The target was a FAD-linked oxidase C-terminal domain-containing protein from Micromonosporaceae.

Target sequence: MIVSATVKVLARPASRAWVRRSVWTPLELYDLVRGVLRSRVQAAAVELDLPTSRPVLVPRQRAPRGPGTLAVLLEGEPGEVLERSTRIAELLGGDASIRSEPPAWWGRYPFGPDDVALRVTVPPADLHAAIYAIRDAAGAAVPVRGSAGTGVIHASLPGTAHPDRVAAVLEAVRDVLLGRSGSCVVVCAPPAIRDAVDLWGPVASPDLVRRVKERFDPAGRLAPGRFFGA

Starting minibinder: SLAEQEAAAQAAAEAVVADFRRRGLVPDHVKLTVNVKVTRDKKGRTVVEAHILLEADDDDPSYYLLMAAVAEDMYFNLYRLFFLN

The two are predicted to dock like this:
């Protein structure tokens, strides 16, 4: 078997803008992303960051989680970027704001080298279901970050988690992906966990293989130059 | 210089491949290699291109999932090297 891919990182465009908006739930995220996708505004990327629980600045108490973030990247000539970013900000509503700099989390995974990292591929329309399945099975609001525009996300679990707990999360997520042409892959884990779980999951599905091949040779709708053709 | 940028990009790309092997994601019989070219477009902007090749003597659909993960990580590492920092 021979598999090839070409990754192309293009020259910096003449202009870039990030439209950022708070998002509180995976269902709200789904509604916002659906609005962006149906708008036919060509965005270079539609990315999400759903952080874990954070302390509020109130001493002696653990805080509820802060909001997540949806960020839409527009690239191109300055006039086009201005028009498209203004349109996206209007579409998103709420606290949407146009920024000239990327979010701090841009281009960074939600996991470190000692964590368990899951890579989940799912149609964008089902992304909220996958996020709910991950967090329900984990029993915690674990960090999630990735591309809402293409349906590729990562989730982080503690590297100290029991292998049986990791296996339960994998099973729950893979059940949600059943019949949705998705995958849930372990891309980082301590050896004890890595050796105890099914890293790849079921890959015999023709729909799964077709979706993975489509990402190699994408005519992708929102981020067509972000990933490669094979 | 372009040669120095290409050497740095090649080293970063090879580090991605090595990290996937260290994580235990690349079976021993699978050959995974990368070749990077750094050029300039007609406007003088830097273009980084990484060509990734997976070769195995068996057929396994998981190799497509592996390649997708490697290519994504390759993109992020090269993007960070040249265009975020």
């Amino acid at each position: 078997m021979i598999v090839s891919a070409t990754v192309k990182v293009l020259a910096r465009p003449a202009s870039r803008a990030w439209v950022r908006r708070s998002v509180w739930t995976p269902l709200e995220l789904y509604d916002l992303v659906r609005g962006v996708l149906r708008s036919r505004v060509q965005a270079a990327a539609v990315e999400l960051d759903l952080p874990t629980s954070r302390p509020v600045l109130v001493p002696r108490q653990r805080a509820p989680r802060g909001p997540g973030t949806l960020a839409v990247l527009l690239e191109g000539e300055p006039g086009e970027v201005l028009e498209r970013s203004t349109r996206i900000a209007e579409l998103l509503g709420g606290d949407a704001s146009i920024r000239s700099e990327p979010p701090a989390w841009w281009g960074r995974y939600p996991f470190g080298p000692d964590d368990v990292a899951l890579r989940v591929t799912v149609p964008p329309a089902d992304l909220h279901a996958a996020i709910y399945a991950i967090r329900d099975a984990a029993g915690a609001a674990v960090p999630v970050r990735g591309s809402a525009g293409t349906g590729v996300i990562h989730a982080s679990l503690p590297g100290t988690a029991h292998p049986d707990r990791v296996a339960a999360v994998l099973e729950a997520v893979r059940d949600v992906l059943l019949g949705r042409s998705g995958s849930c892959v372990v891309v980082c884990a301590p050896p004890a966990i890595r050796d105890a779980v099914d890293l790849w999951g079921p890959v015999a599905s023709p729909d799964l293989v077709r979706r993975v091949k489509e990402r190699f040779d994408p005519a992708g709708r929102l981020a067509p130059g972000r990933f490669f053709g094979a | 210089s372009l040669a120095e940028q290409e050497a740095a990009a090649q080293a970063a790309a090879e580090a991605v491949v090595a990290d996937f092997r260290r994580r235990g994601l690349v079976p021993d019989h699978v050959k995974l290699t990368v070749n990077v070219k750094v050029t300039r477009d007609k406007k003088g902007r830097t273009v980084v291109e990484a060509h990734i090749l997976l070769e195995a003597d068996d057929d396994d659909p998981s190799y497509y999932l592996l390649m997708a993960a490697v290519a994504e990580d390759m993109y992020f590492n090269l993007y960070r090297l040249f265009f975020l920092n």

All structures and effects came from computing and comparing predicted complexes, and none was measured.

Predicted affinity for the target after p.Val47Leu was essentially unchanged. On the binder's second strand, which paired with a target strand, valine had rested against target Lys8, whereas leucine reached target Leu10. One nonpolar contact apparently stood in for another, and the starting sequence remained the working design.

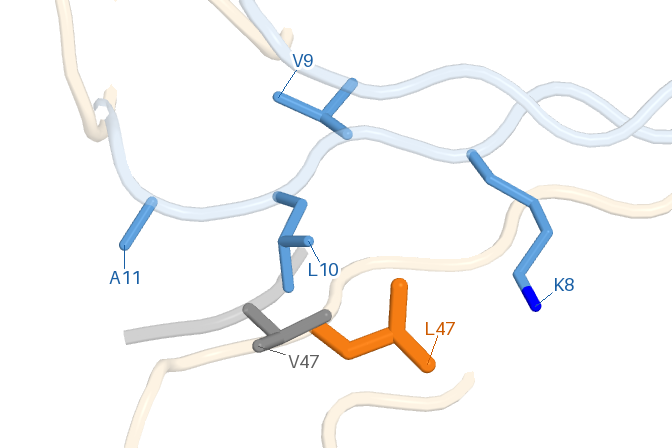
The p.Val47Leu site, with the old side chain in gray, the new one in orange, and target Lys8, Val9, Leu10 and Ala11 in blue. The close-ups each come from a single predicted structure, whose polar contacts are dashed; a bond that most other predictions lack is treated as absent in the text.

The binder was modified through p.Asp41Ser and p.Ala56Val, and its computed affinity held steady. Position 41, on the first strand, had no lasting contact with the target in either form. On the second strand, Val56 kept alanine's backbone hydrogen bond to target Met1 and added packing against it. Small contacts came and went elsewhere, and neither substitution was kept.

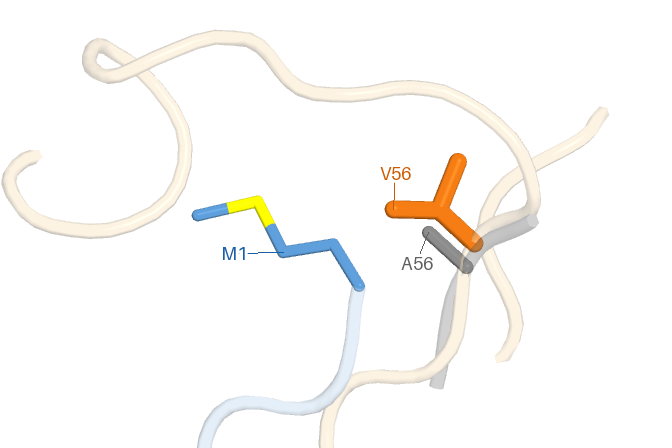
The p.Ala56Val substitution beside target Met1.

When p.Val48Met was applied, binding was predicted to strengthen. Both residues made the same backbone hydrogen bond from the second strand to target Val9, so the contacts did not explain the gain. The longer, flexible methionine may have filled space around the paired strands better. This variant became the working design.

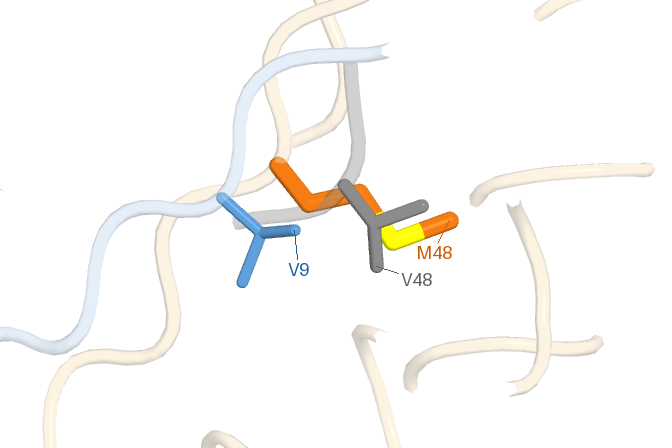
The p.Val48Met substitution beside target Val9.

Evaluated together, p.Leu66Arg and p.Glu72Leu gave a binder expected to bind far more weakly than the working design. On the second helix, Leu66 had lain against target Trp200, and Glu72 had formed a salt bridge with target Arg119. The variant could not be placed reliably on the target. Adding charge at a nonpolar contact and removing a charge pair were both plausible causes, and the pair was discarded.

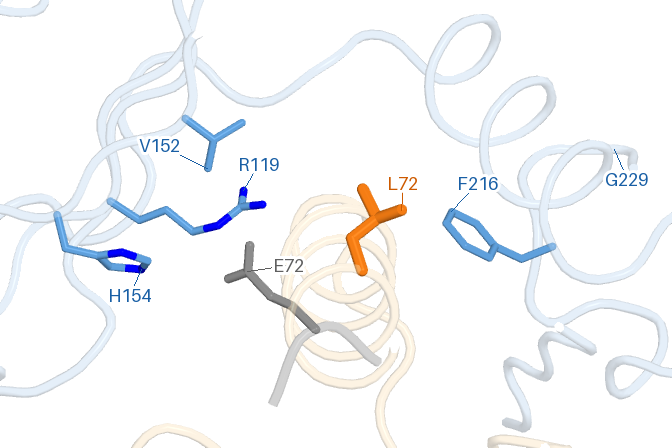
The p.Glu72Leu site with target Arg119, Val152, His154 and Phe216.

Modelled affinity after p.Leu66Tyr alone was sharply reduced. Leucine's contact with target Trp200 gave way to a complex too uncertain to interpret. The spot probably could not accommodate a larger, rigid ring with a polar tip, and Leu66 stayed.

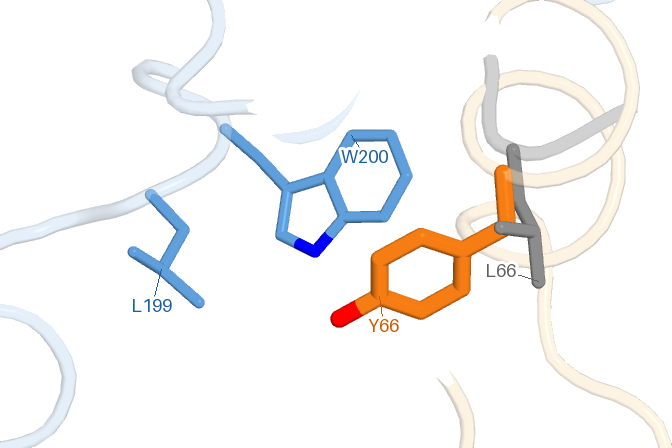
The p.Leu66Tyr site with target Leu199 and Trp200.

With the second strand altered through p.Ile52Leu, predicted affinity stayed level. Leucine preserved the backbone hydrogen bond to target Ala5 and also pressed against that residue, while binder Met67 lost touch with it. The two isomers seemed roughly interchangeable here, and Ile52 was retained.

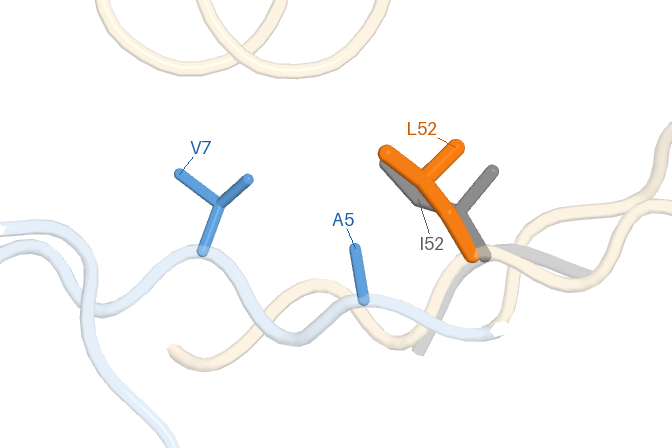
The p.Ile52Leu substitution near target Ala5 and Val7.

When p.Tyr64Val was introduced, binding was expected to persist at about the same strength. From the second helix, tyrosine had spanned target Met1, Val3, Val209, Lys213 and Phe216. Valine touched only target Val212, although binder Ala71 now met target Phe216. The ring's broad reach apparently mattered less than it looked, but the substitution was not adopted.

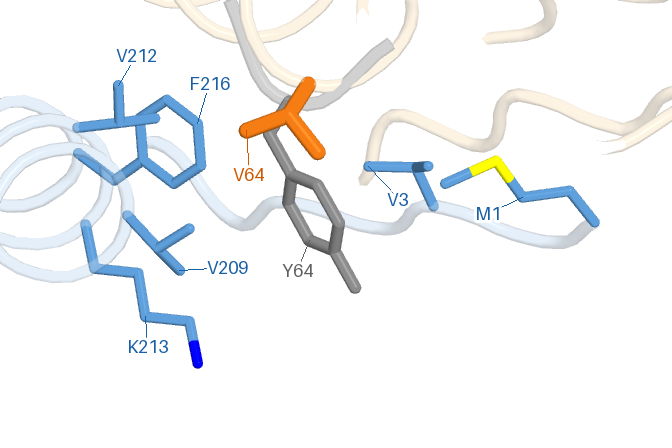
The p.Tyr64Val site among target Met1, Val3, Val209, Val212, Lys213 and Phe216.

On evaluation, the p.Ala56Ile variant was predicted to bind more weakly than the working design. Isoleucine kept the backbone hydrogen bond to target Met1 and added packing there, but binder Tyr63 and Tyr64 both lost contact with that methionine. Since valine had been tolerated, the slightly larger isoleucine may have begun to crowd out its neighbors. Ala56 stayed.

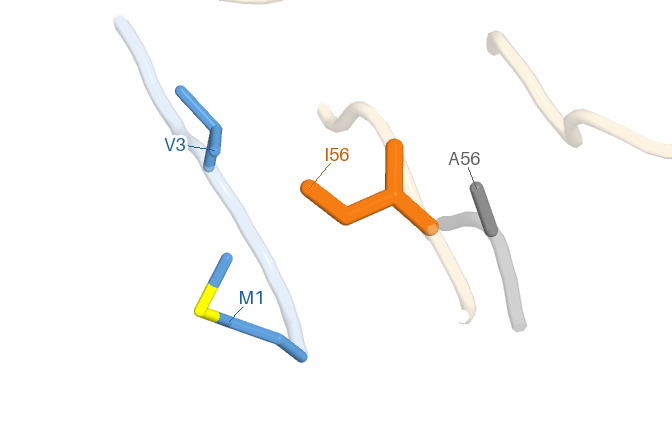
The p.Ala56Ile substitution near target Met1 and Val3.

Computed affinity after p.Ser62Thr was about the same. Near the start of the second helix, serine and threonine each sat against target Trp200. New contacts from binder Leu25 to that tryptophan and from binder Ala71 to target Phe216 brought no evident benefit, and this conservative substitution was set aside.

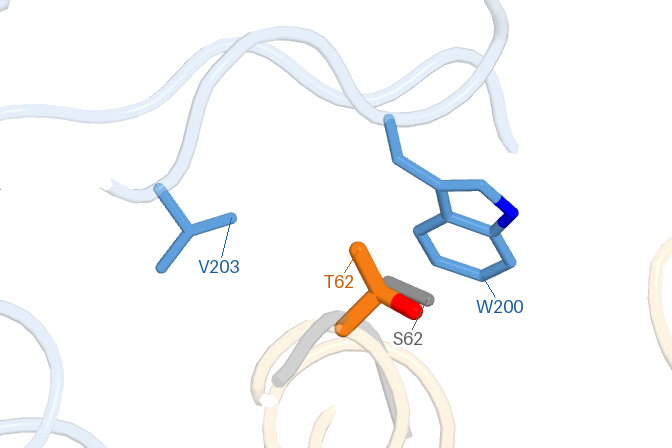
The p.Ser62Thr site with target Trp200 and Val203.

The binder was changed through p.Thr46Ile and p.Phe83Val, and its modelled affinity held. Position 46 kept its backbone hydrogen bond to target Ala11, a strand pairing that does not directly involve the side chain. In the binder's terminal loop, position 83 traded packing against target Ala11 for a backbone hydrogen bond to target Arg12. Binder Phe82 gained contact with target Leu10, while binder Tyr79 let go of target Val9 and Arg16. Neither substitution was carried forward.

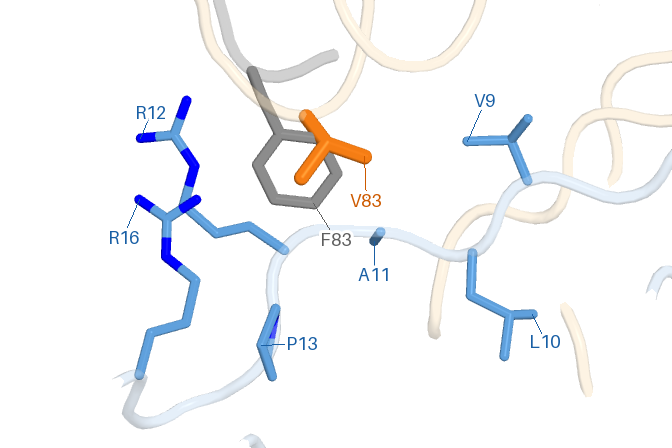
The p.Phe83Val site with target Val9 through Pro13 and Arg16.

When p.Leu66Val was applied, binding was predicted to weaken greatly. Valine still touched target Trp200 as leucine had, so the contacts alone did not account for the drop. Its shorter, beta-branched side chain may have fitted less snugly, and it generally suits a helix less well. Leu66 was again retained.

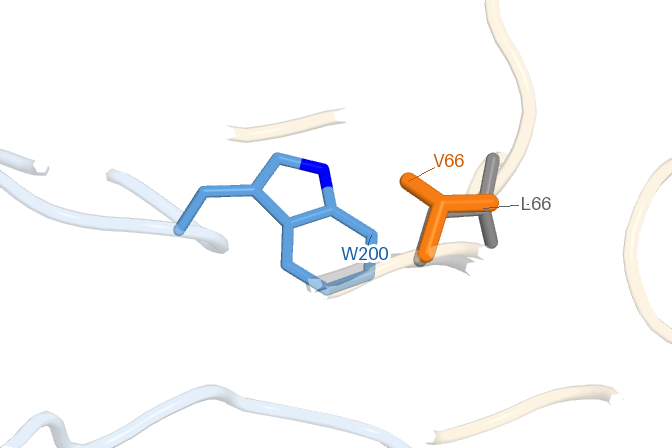
The p.Leu66Val substitution beside target Trp200.

The p.Leu25Lys variant was evaluated, and its computed binding was far weaker than the working design's. Leu25, in a binder loop, had leaned on target Val187, and with lysine no trustworthy arrangement of the complex emerged. A charged group was probably costly to bury against this nonpolar patch. The substitution was rejected.

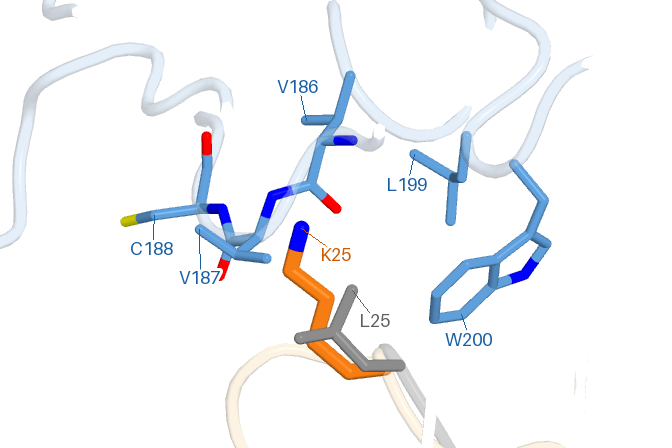
The p.Leu25Lys variant laid onto the earlier design's pose, near target Val186, Val187, Cys188, Leu199 and Trp200.

Predicted affinity after p.Ile52Tyr was reduced. Tyrosine maintained the backbone hydrogen bond to target Ala5 without adding contacts of its own. Binder Tyr79 lost target Val9 and Arg16, but that loss had been tolerated in an earlier variant. A poor fit of the aromatic ring beside the paired strands seemed the likelier cause, and Ile52 stayed.

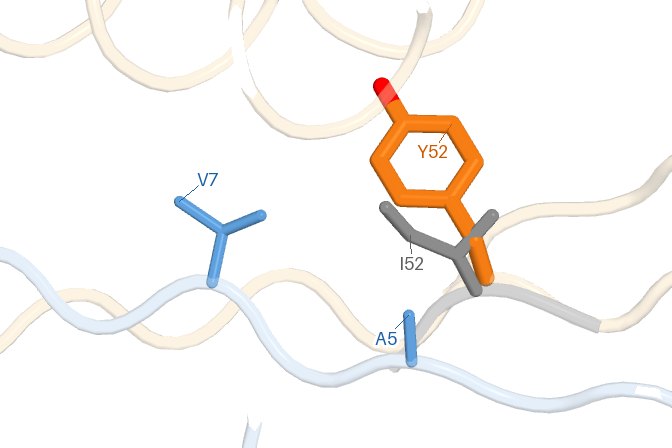
The p.Ile52Tyr substitution near target Ala5 and Val7.

With the second helix modified through p.Leu65Tyr, expected affinity held steady. Like leucine, tyrosine lay against target Ser183, Val185, Trp200 and Val203. It exchanged target Val212 for Leu208 and formed a hydrogen bond to the backbone of target Pro202. This pocket seemed to have room for a ring and a partner for its hydroxyl, but the working design kept leucine.

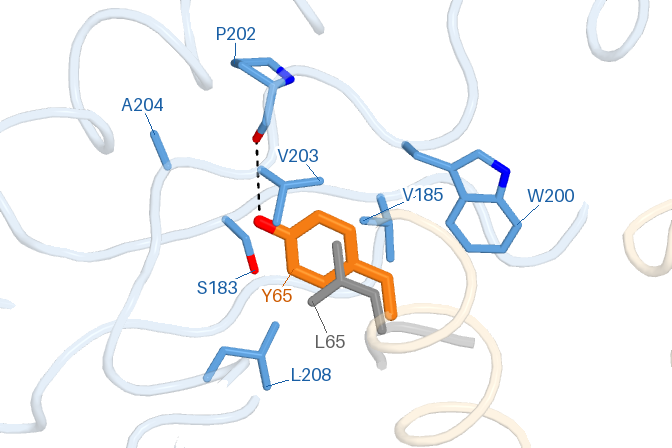
The p.Leu65Tyr site among target Ser183, Val185, Trp200, Pro202, Val203 and Leu208.

When p.Ile52Trp was introduced, modelled binding weakened severely. Tryptophan retained the backbone hydrogen bond and added packing against target Ala5, Thr6 and Val7. Binder Leu53 gained target Ile2 and Ser4, while binder His51 stopped packing against target Thr6. The penalty had grown from tyrosine to tryptophan, suggesting that bulk strained the strand pairing despite the extra contacts. The variant was dropped.

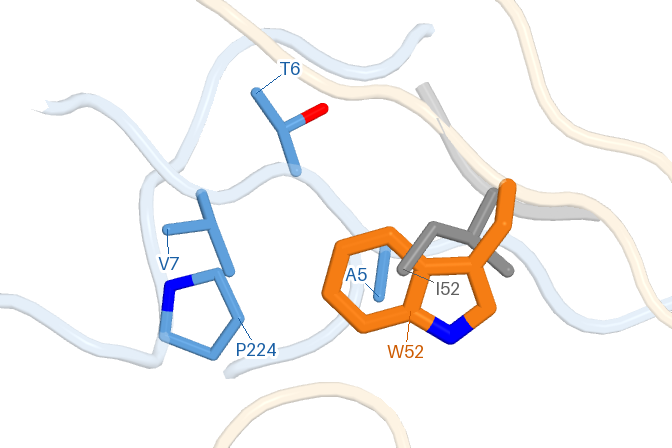
The p.Ile52Trp site with target Ala5, Thr6, Val7 and Pro224.

Evaluated as a pair, p.Ser62Lys and p.Tyr79Asn gave a binder predicted to bind more strongly than the working design. Both lay on the second helix. Lys62 kept serine's contact with target Trp200, and Asn79 still touched target Val9 but lacked tyrosine's hydrogen bond to target Arg16. Binder Ala69 reached target Arg119, binder Leu25 met target Trp200, and the backbone hydrogen bond to target Arg194 passed from binder Arg23 to Arg22. Lysine's long chain and positive charge could suit a tryptophan ring, but neither substitution was tested alone, so neither could be credited. Both were carried forward.

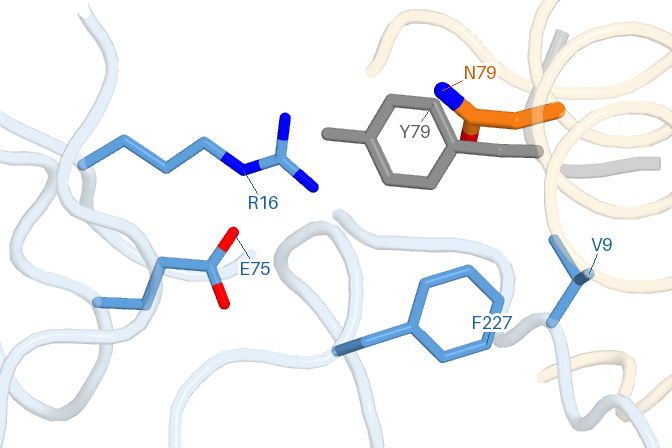
The p.Tyr79Asn site with target Val9, Arg16, Glu75 and Phe227.

The best design overall combined p.Val48Met, p.Ser62Lys and p.Tyr79Asn. It had a confidently modelled interface and was predicted to bind better than the start.

Final sequence: SLAEQEAAAQAAAEAVVADFRRRGLVPDHVKLTVNVKVTRDKKGRTVMEAHILLEADDDDPKYYLLMAAVAEDMYFNLNRLFFLN

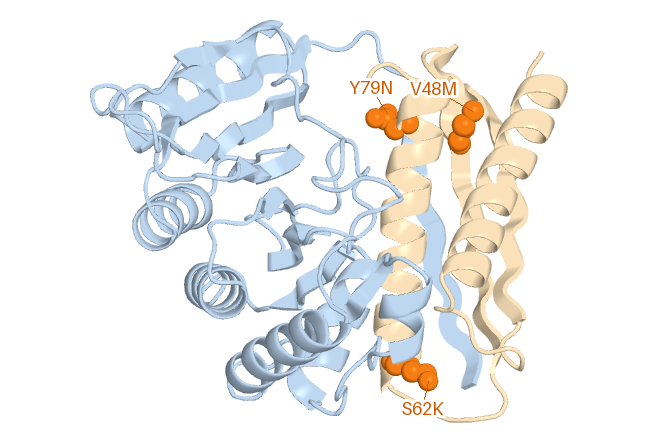
The whole final complex, with the target in pale blue, the binder in pale orange, and binder Met48, Lys62 and Asn79 as orange spheres.

The predictions favored a binder strand that paired, through the backbone of alternate residues from 46 to 56, with the target's stretch from Met1 to Ala11. Along that binder strand they preferred methionine to valine at 48, isoleucine or leucine to an aromatic ring at 52, and alanine or valine to isoleucine at 56.

Beside the strand, they favored nonpolar cover for target Val187 and Trp200, supplied by binder Leu25 and Leu66. Lysine at 25 was very costly, as were both tyrosine and valine at 66. Binder positions 64 and 65 were more forgiving, accepting valine and tyrosine respectively, and Lys62 and Asn79 were favored as a pair. The best design also kept binder Glu72 against target Arg119, and binder Asp73 and Phe76 against target Tyr109, although their separate contributions were never isolated. Overall, the predictions argued against putting charge on the nonpolar patch and against adding bulk merely to touch more of the target.